Fitting an antibody to a charged face of an ester cyclase

How does an antibody grip a surface where acidic and basic side chains lie beside small nonpolar patches? This site on a Chitinophagaceae ester cyclase spans helices, strands and loops, and any polar group covered there gives up contact with water.

Target: MTPSNHAALVRAFIEAAWNARPTEDLSAFLHPGYADASLPPHFPAGAEGLRRWIAATGAAFDHHTTIEDLVADERTVAVRLTFRARHIGPWRGIGATGQEVTVKGFRFFSMQDGRIIGHHALIDGEALEAALRGAAHGCALPRQQNS

Starting antibody: VH: EVQLQQSGPELVKPGASVKMSCKASGYTLRSSKSHWVKQKPGQGLEWIGYIHPTFGDTKYNEKFKGKATLTSDKSSSTAYMELSSLTSEDSAVYYCARADTMQYWGQGTLVTVSA VL: DIVMTQSPATLSVTPGDRVSLSCRASQSIDSDLHWYRQKSHESPRLLIKYTTFRASGIPSRFSGSGSGSDFTLSINSVEPEDVGVYYCQNSYRNTYTFGSGTKLEIK

The two are predicted to dock like this:
Amino acid sequence: MTPSNHAALVRAFIEAAWNARPTEDLSAFLHPGYADASLPPHFPAGAEGLRRWIAATGAAFDHHTTIEDLVADERTVAVRLTFRARHIGPWRGIGATGQEVTVKGFRFFSMQDGRIIGHHALIDGEALEAALRGAAHGCALPRQQNS
Amino acid sequence: EVQLQQSGPELVKPGASVKMSCKASGYTLRSSKSHWVKQKPGQGLEWIGYIHPTFGDTKYNEKFKGKATLTSDKSSSTAYMELSSLTSEDSAVYYCARADTMQYWGQGTLVTVSA
Amino acid sequence: DIVMTQSPATLSVTPGDRVSLSCRASQSIDSDLHWYRQKSHESPRLLIKYTTFRASGIPSRFSGSGSGSDFTLSINSVEPEDVGVYYCQNSYRNTYTFGSGTKLEIK
Repeated sequence: MTPSNHAALVRAFIEAAWNARPTEDLSAFLHPGYADASLPPHFPAGAEGLRRWIAATGAAFDHHTTIEDLVADERTVAVRLTFRARHIGPWRGIGATGQEVTVKGFRFFSMQDGRIIGHHALIDGEALEAALRGAAHGCALPRQQNS
Repeated sequence: EVQLQQSGPELVKPGASVKMSCKASGYTLRSSKSHWVKQKPGQGLEWIGYIHPTFGDTKYNEKFKGKATLTSDKSSSTAYMELSSLTSEDSAVYYCARADTMQYWGQGTLVTVSA
Repeated sequence: DIVMTQSPATLSVTPGDRVSLSCRASQSIDSDLHWYRQKSHESPRLLIKYTTFRASGIPSRFSGSGSGSDFTLSINSVEPEDVGVYYCQNSYRNTYTFGSGTKLEIK
């Protein structure tokens, strides 16, 4: 599988999984051995855990991911992104606020047999939570890893 | 399963305006772009613009700035397009299409501009 | 503005033929190229997204290839139901333009 084909697969995956919130099978994108290193600890590590996380995120936010940059090689696809969200449901003990928030992040995908076998993410969850609590967050504030 | 239902055909006079709608069934499309596409009889597809119903932001093909206005009702997941100052060049079928890659298409709204 | 040029304008084939439809962008668009088929009196239908990724429900006889500015839609065994107009469409950096279309006919 060429790096170009890996890039195309990851672009299609982000649309299907995050921007359209799937009612469809993600097996076209995911290797049977898929493991997601960025899911909450109590979630299954594989595709089922990812589906639950997509559902949980969609219950709390109407959101959209913009791919700002993408780099691919034979084994990895790295994505720099902007995550834009409107807060529509409870999240981390914060009831729906209707606030719109934009945060930056990265996703790294491991590729095997033309499919995604692994995923790591770092999304600026501290900036997201601070915006939802109504605290002012200047552009100069430090960032923490995605929780 | 996912279906886009567009408003019915319009017969209008030159100089008038028309507003058409596109309603998505199924809630999974709320966060995706809602595109609009023009097709004159016997001709190809021409992208007009999109609206993000959740966020309200729009982008227009320069050719349609001032002609088309895109709005949405985020509570009903309905997208709207208004065409103003109609001429015979505006007679066409107008499609709505959703997700970001236009996976889902409405049936089209026929607009006929006739004196 | 990114111009999408499709060729040929019309392609007449016999069922079972392997065919290739060409789409060229006026600049590199990475892999942000999508293919649609429109049958007579119907709405367009997405076939391929991001150059190579077949949309849900699209038969495996359809495949896409290319990168940068040169792209191909292949049908490895044309069926009578494949008659229609095929459009390519770029989405590079949040721009959207359609090609002029290739009409596929059965002889």

All structures and binding outcomes here are computed predictions, not measurements. Numbering runs sequentially along each chain. Antibody residues are marked VH or VL, and unmarked residues belong to the target. Each step is compared with the working design, the best so far.

Q: VH D57, in CDR-H2, forms a salt bridge with R84. What does VH D57Y do?

A: Predicted affinity decreases. The tyrosine packs against R84, which apparently does not make up for the lost charge pairing.

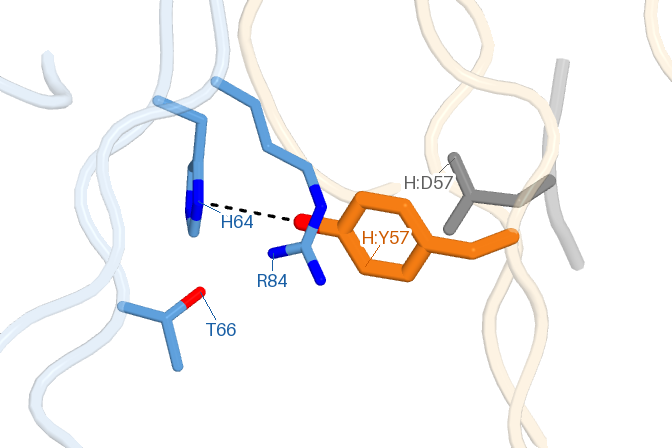
VH D57Y with H64, T66 and R84, showing the old side chain in gray, the new in orange and target residues in blue. The close-ups each come from a single predicted structure, whose polar contacts are dashed; the text follows the consensus of the predictions, so the two can differ.

Q: VL S31, in CDR-L1, hydrogen-bonds to S4. What about VL S31E?

A: This swap is predicted to boost binding and joins the working design. Glutamate keeps the hydrogen bond, packs against S4, A7 and A8, and forms a salt bridge with R11, as VL D30 now does too. Its length and charge probably suit this arginine-bearing helix.

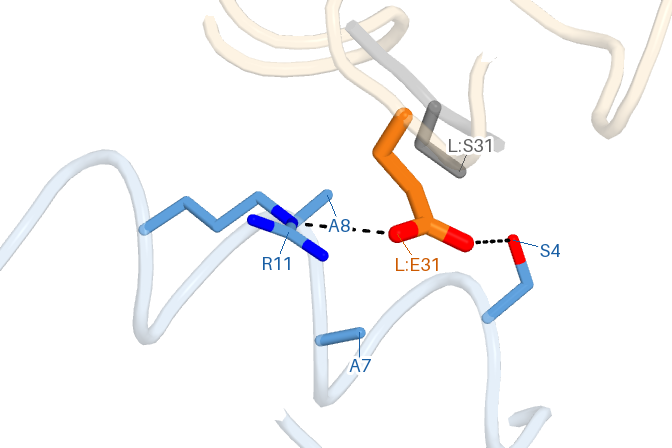
VL S31E with S4, A7, A8 and R11.

Q: VH F55, in CDR-H2, rests on R84, A85 and E100, while VL E31 engages S4, A7, A8 and R11. What follows from VH F55H with VL E31T?

A: Predicted affinity decreases sharply. Histidine retains only R84, and threonine touches S4 and A8 without a hydrogen bond or salt bridge. Either loss could be responsible.

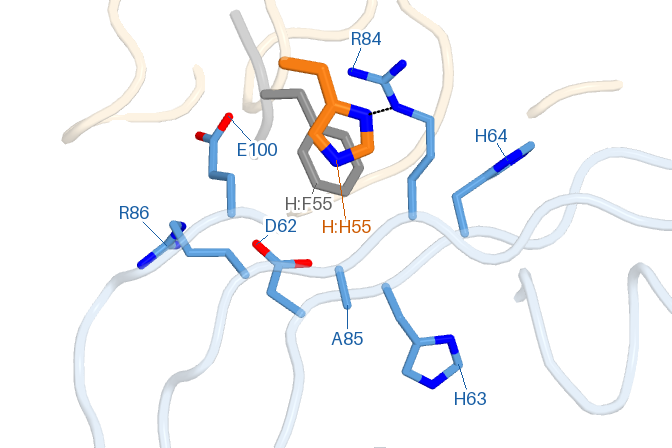
VH F55H with D62, H63, H64, R84, A85, R86 and E100.

Q: Framework residue VL K49 grazes E15. VL Y50, in CDR-L2, covers A8, R11 and A12 and hydrogen-bonds to E15. How do VL K49H and VL Y50T fare together?

A: The variant is a much poorer predicted binder. Histidine touches A12, and threonine reaches only A8 and R11. Both VL Y50 and VH T101 lose their hydrogen bonding to E15, which may leave that carboxylate poorly partnered.

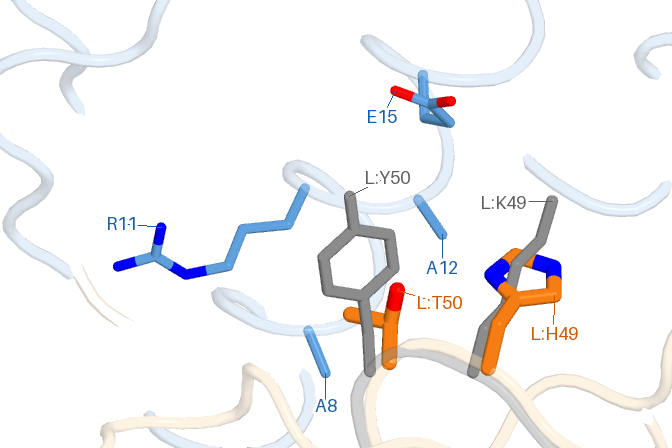
VL Y50T and VL K49H with A8, R11, A12 and E15.

Q: VH S31, in CDR-H1, only brushes N19, R21, H63 and H64. What happens with VH S31T?

A: Predicted affinity is about unchanged, so serine stays. Threonine packs against R21 and D62, suggesting room for a methyl group but little reward for it.

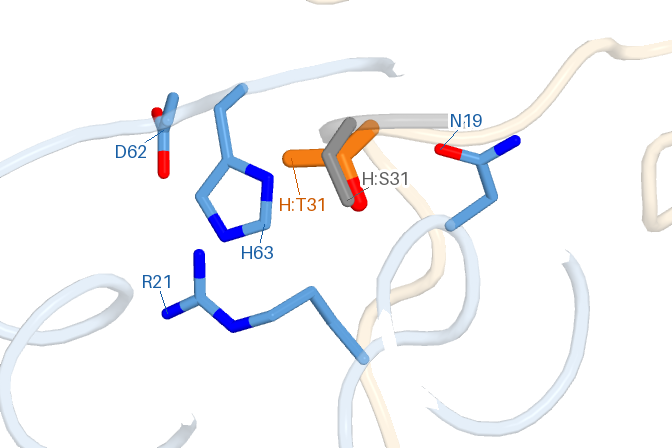
VH S31T with N19, R21, D62 and H63.

Q: VH T54, in CDR-H2, packs on D62 and hydrogen-bonds through its backbone to R86. VH D100, in CDR-H3, hydrogen-bonds to H64. What of VH T54N with VH D100F?

A: The pair is predicted to destabilize the complex greatly. Asparagine keeps the R86 bond and adds one to D62, while phenylalanine lies against E15. H64 loses both its hydrogen bond and its packing with VH H52, a plausible cost.

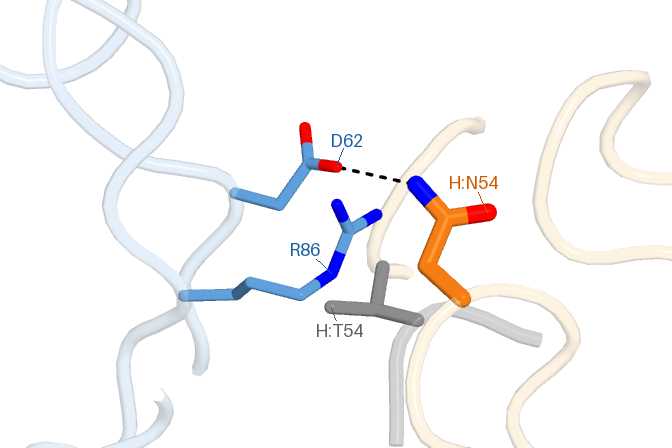
VH T54N with D62 and R86.

Q: VH T28, in CDR-H1, lightly touches R21, and VH D100 bonds to H64. How does VH T28K with VH D100R compare?

A: These swaps are expected to reduce affinity markedly. Lysine stays peripheral. Arginine packs on E15 and bonds to it through the backbone, but forms no salt bridge. The likely trouble is that H64 again loses its partners and VH T101 its hydrogen bonds to E15.

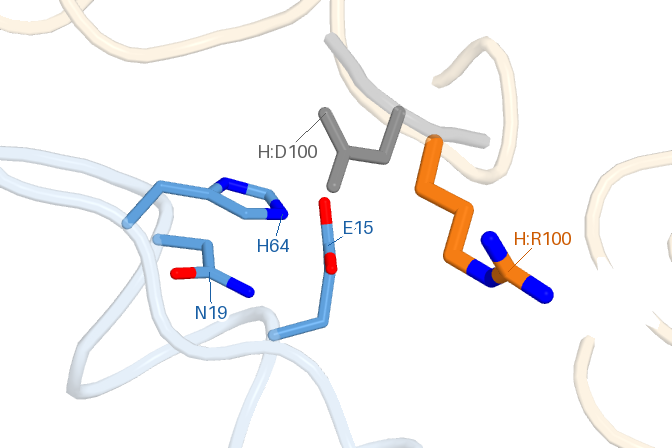
VH D100R with E15, N19 and H64.

Q: VL D32, in CDR-L1, pairs with R11, and VL Y50 bonds to E15 while covering the helix. What do VL D32S and VL Y50I bring?

A: Predicted affinity decreases. Serine finds no lasting contact. Isoleucine still covers A8, R11 and A12 but cannot hydrogen-bond to E15, so packing alone seems not to replace the missing polar links.

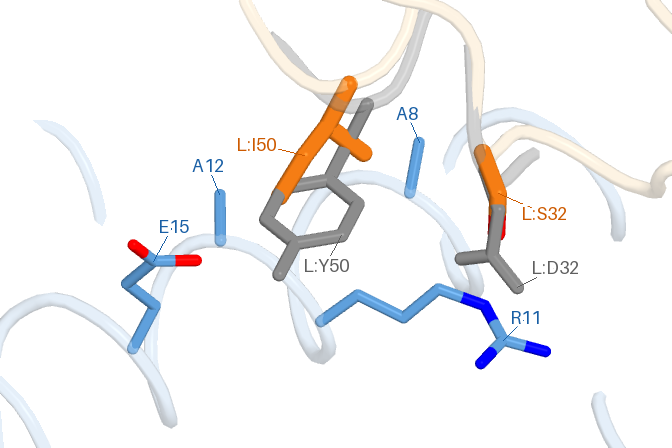
VL Y50I and VL D32S with A8, R11, A12 and E15.

Q: VL F53, in CDR-L2, lies on L9, A12, A28 and F29, and VH D100 bonds to H64. What is the effect of VH D100S with VL F53M?

A: The combination is predicted to diminish binding. Methionine keeps the nonpolar patch except A28. Serine makes a backbone bond to E15, but the H64 contacts and the VH T101 hydrogen bonds disappear. That recurring H64 loss casts suspicion on removing the aspartate, without proving it.

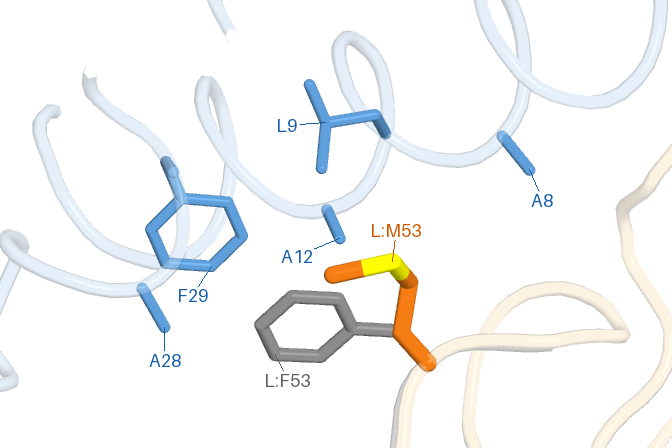
VL F53M with A8, L9, A12, A28 and F29.

Q: VH H52, in CDR-H2, packs on H64, and VL Y50 spans A8, R11, A12 and E15. What if they change together, as VH H52R and VL Y50R?

A: Predicted affinity decreases steeply. No reliable bound arrangement emerges, so contacts cannot explain it. Repulsion between the new VL arginine and R11 is one possibility.

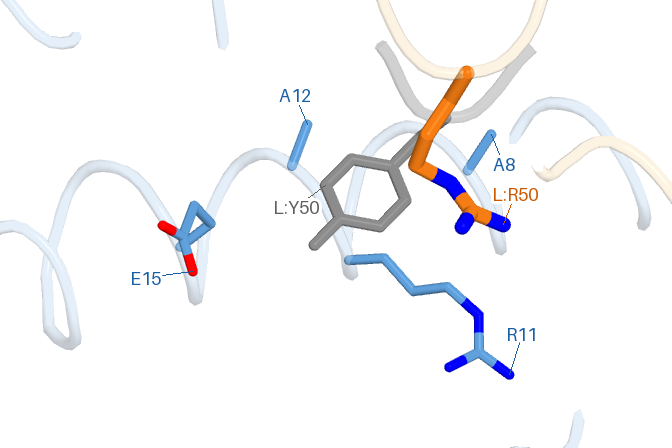
VL Y50R with A8, R11, A12 and E15.

Q: VH T101, in CDR-H3, packs on E15 and bonds to it through both backbone and side chain. VL F53 covers the patch around L9. What comes of VH T101I with VL F53R?

A: This is a far poorer predicted binder, and its placement on the target is uncertain. Losing a hydroxyl beside E15 or bringing charge onto nonpolar surface could each be costly.

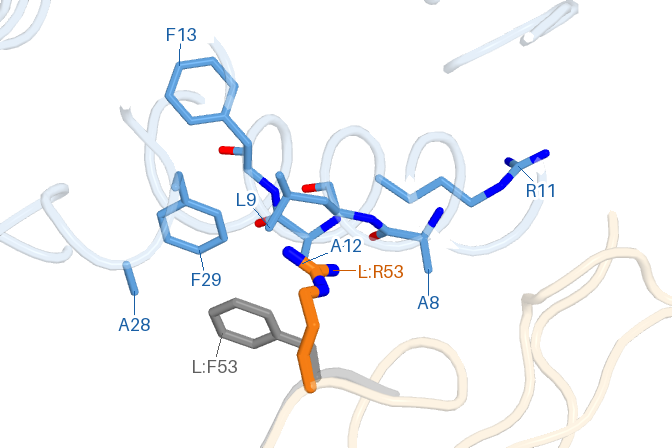
VL F53R, overlaid on the earlier design's pose, with A8, L9, R11, A12, F13, A28 and F29.

Q: VH Y27 and VH T28, in CDR-H1, both skim R21. How do VH Y27T and VH T28V perform?

A: Predicted binding holds roughly level, and neither swap is kept. Threonine grazes P22 and valine packs on R21, so this edge of the interface seems tolerant.

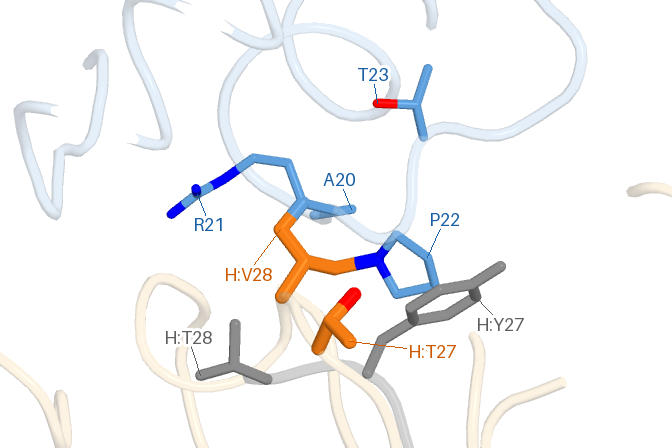
VH Y27T and VH T28V with A20, R21, P22 and T23.

Q: VH T101 both packs against and hydrogen-bonds to E15. What does VH T101S do alone?

A: Expected affinity hardly moves, and threonine remains. Serine loses the packing but preserves the hydrogen bonds, suggesting that the methyl group is dispensable.

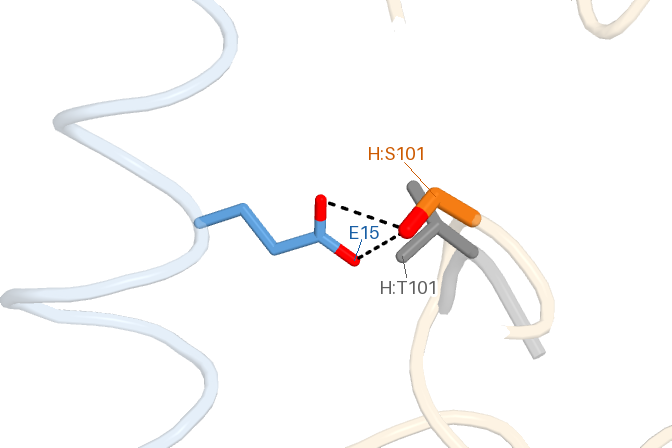
VH T101S with E15.

Q: VH A99, in CDR-H3, has only glancing contact with E15 and A20, as VL T52, in CDR-L2, has with N5 and A8. What about VH A99N with VL T52I?

A: The pair is predicted to stabilize the complex, and both swaps enter the working design. Asparagine packs on A20 and hydrogen-bonds to the R21 backbone, while isoleucine settles against N5 and A8. Each larger side chain appears to fill unused space, though their shares cannot be separated.

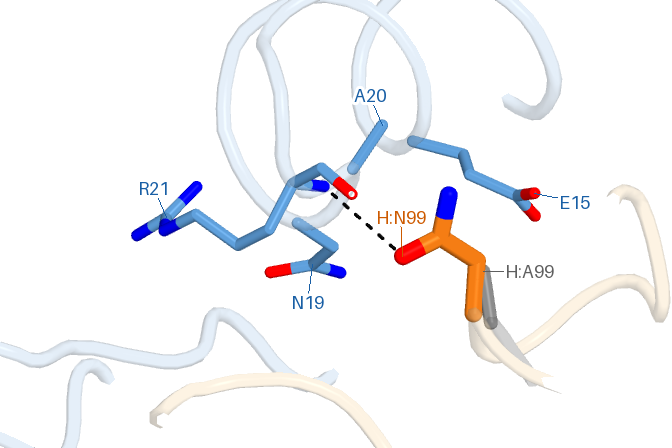
VH A99N with E15, N19, A20 and R21.

Q: VH Y104, in CDR-H3, rests on P22. VL Y50 now packs on R11, A12 and E15, still bonding to E15. What follows from VH Y104F with VL Y50N?

A: Predicted affinity decreases greatly. Phenylalanine makes no persistent contact, asparagine retains only R11 and A12, and VH N99 loses its hold on A20 and R21. Loosening at both the helix and the loop may explain the drop.

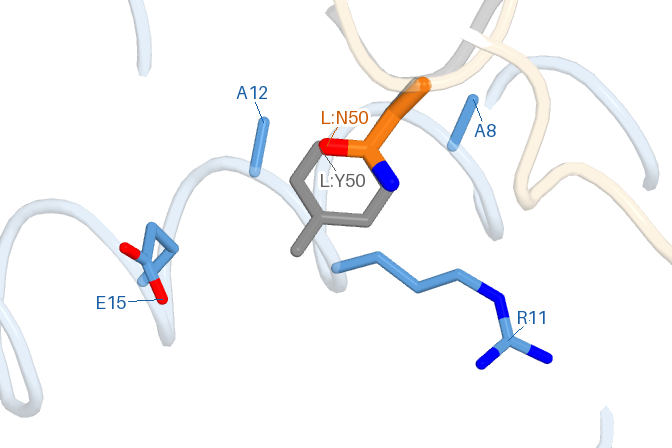
VL Y50N with A8, R11, A12 and E15.

Q: VH S31 now packs on R21 and bonds to the H63 backbone, while VH F55 covers H63, R84, A85 and E100. How do VH S31H and VH F55V fare?

A: They are expected to reduce affinity. Histidine keeps R21 but loses the hydrogen bond, and valine touches only R84. Reduced coverage of the strands is a likely contributor.

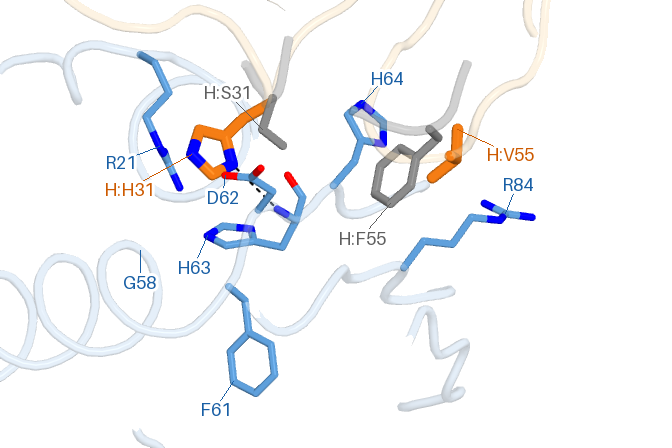
VH S31H and VH F55V with R21, G58, F61, D62, H63, H64 and R84.

The best design comes from step 14 and carries VL S31E, VL T52I and VH A99N. It is a far better predicted binder than the start, with a confidently modelled interface.

Final antibody: VH: EVQLQQSGPELVKPGASVKMSCKASGYTLRSSKSHWVKQKPGQGLEWIGYIHPTFGDTKYNEKFKGKATLTSDKSSSTAYMELSSLTSEDSAVYYCARNDTMQYWGQGTLVTVSA VL: DIVMTQSPATLSVTPGDRVSLSCRASQSIDEDLHWYRQKSHESPRLLIKYTIFRASGIPSRFSGSGSGSDFTLSINSVEPEDVGVYYCQNSYRNTYTFGSGTKLEIK

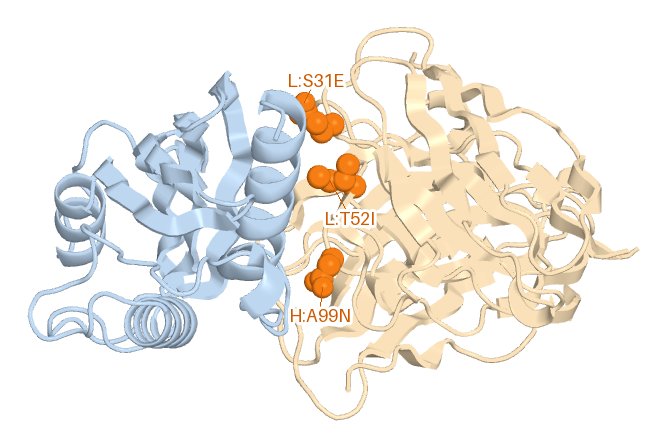
The final complex, with the target pale blue, the antibody pale orange and side chains differing from the start as orange spheres.

What does this target want? Along the helix, the predictions favor acidic side chains at VL 30, 31 and 32 around R11, and hydroxyls at VL Y50 and VH 101, threonine or serine, facing E15. They favor nonpolar bulk at VL I52 against A8 and at VL F53 against L9, A12 and F29. At the neighboring loop, they favor an amide at VH N99 for the R21 backbone and VH Y104 against P22. Across the strands, they favor VH D57 pairing with R84, the broad ring of VH F55, and VH D100 with VH H52 at H64. VH R30 also pairs with D62, though it is never varied.

The predictions discourage trading salt bridges or hydrogen bonds for packing alone, shrinking the aromatic contacts, and placing arginine at VH 52, VH 100, VL 50 or VL 53. Most of this advice rests on paired swaps, so the firmest single-position preferences are glutamate at VL 31 and aspartate at VH 57, each facing a target arginine.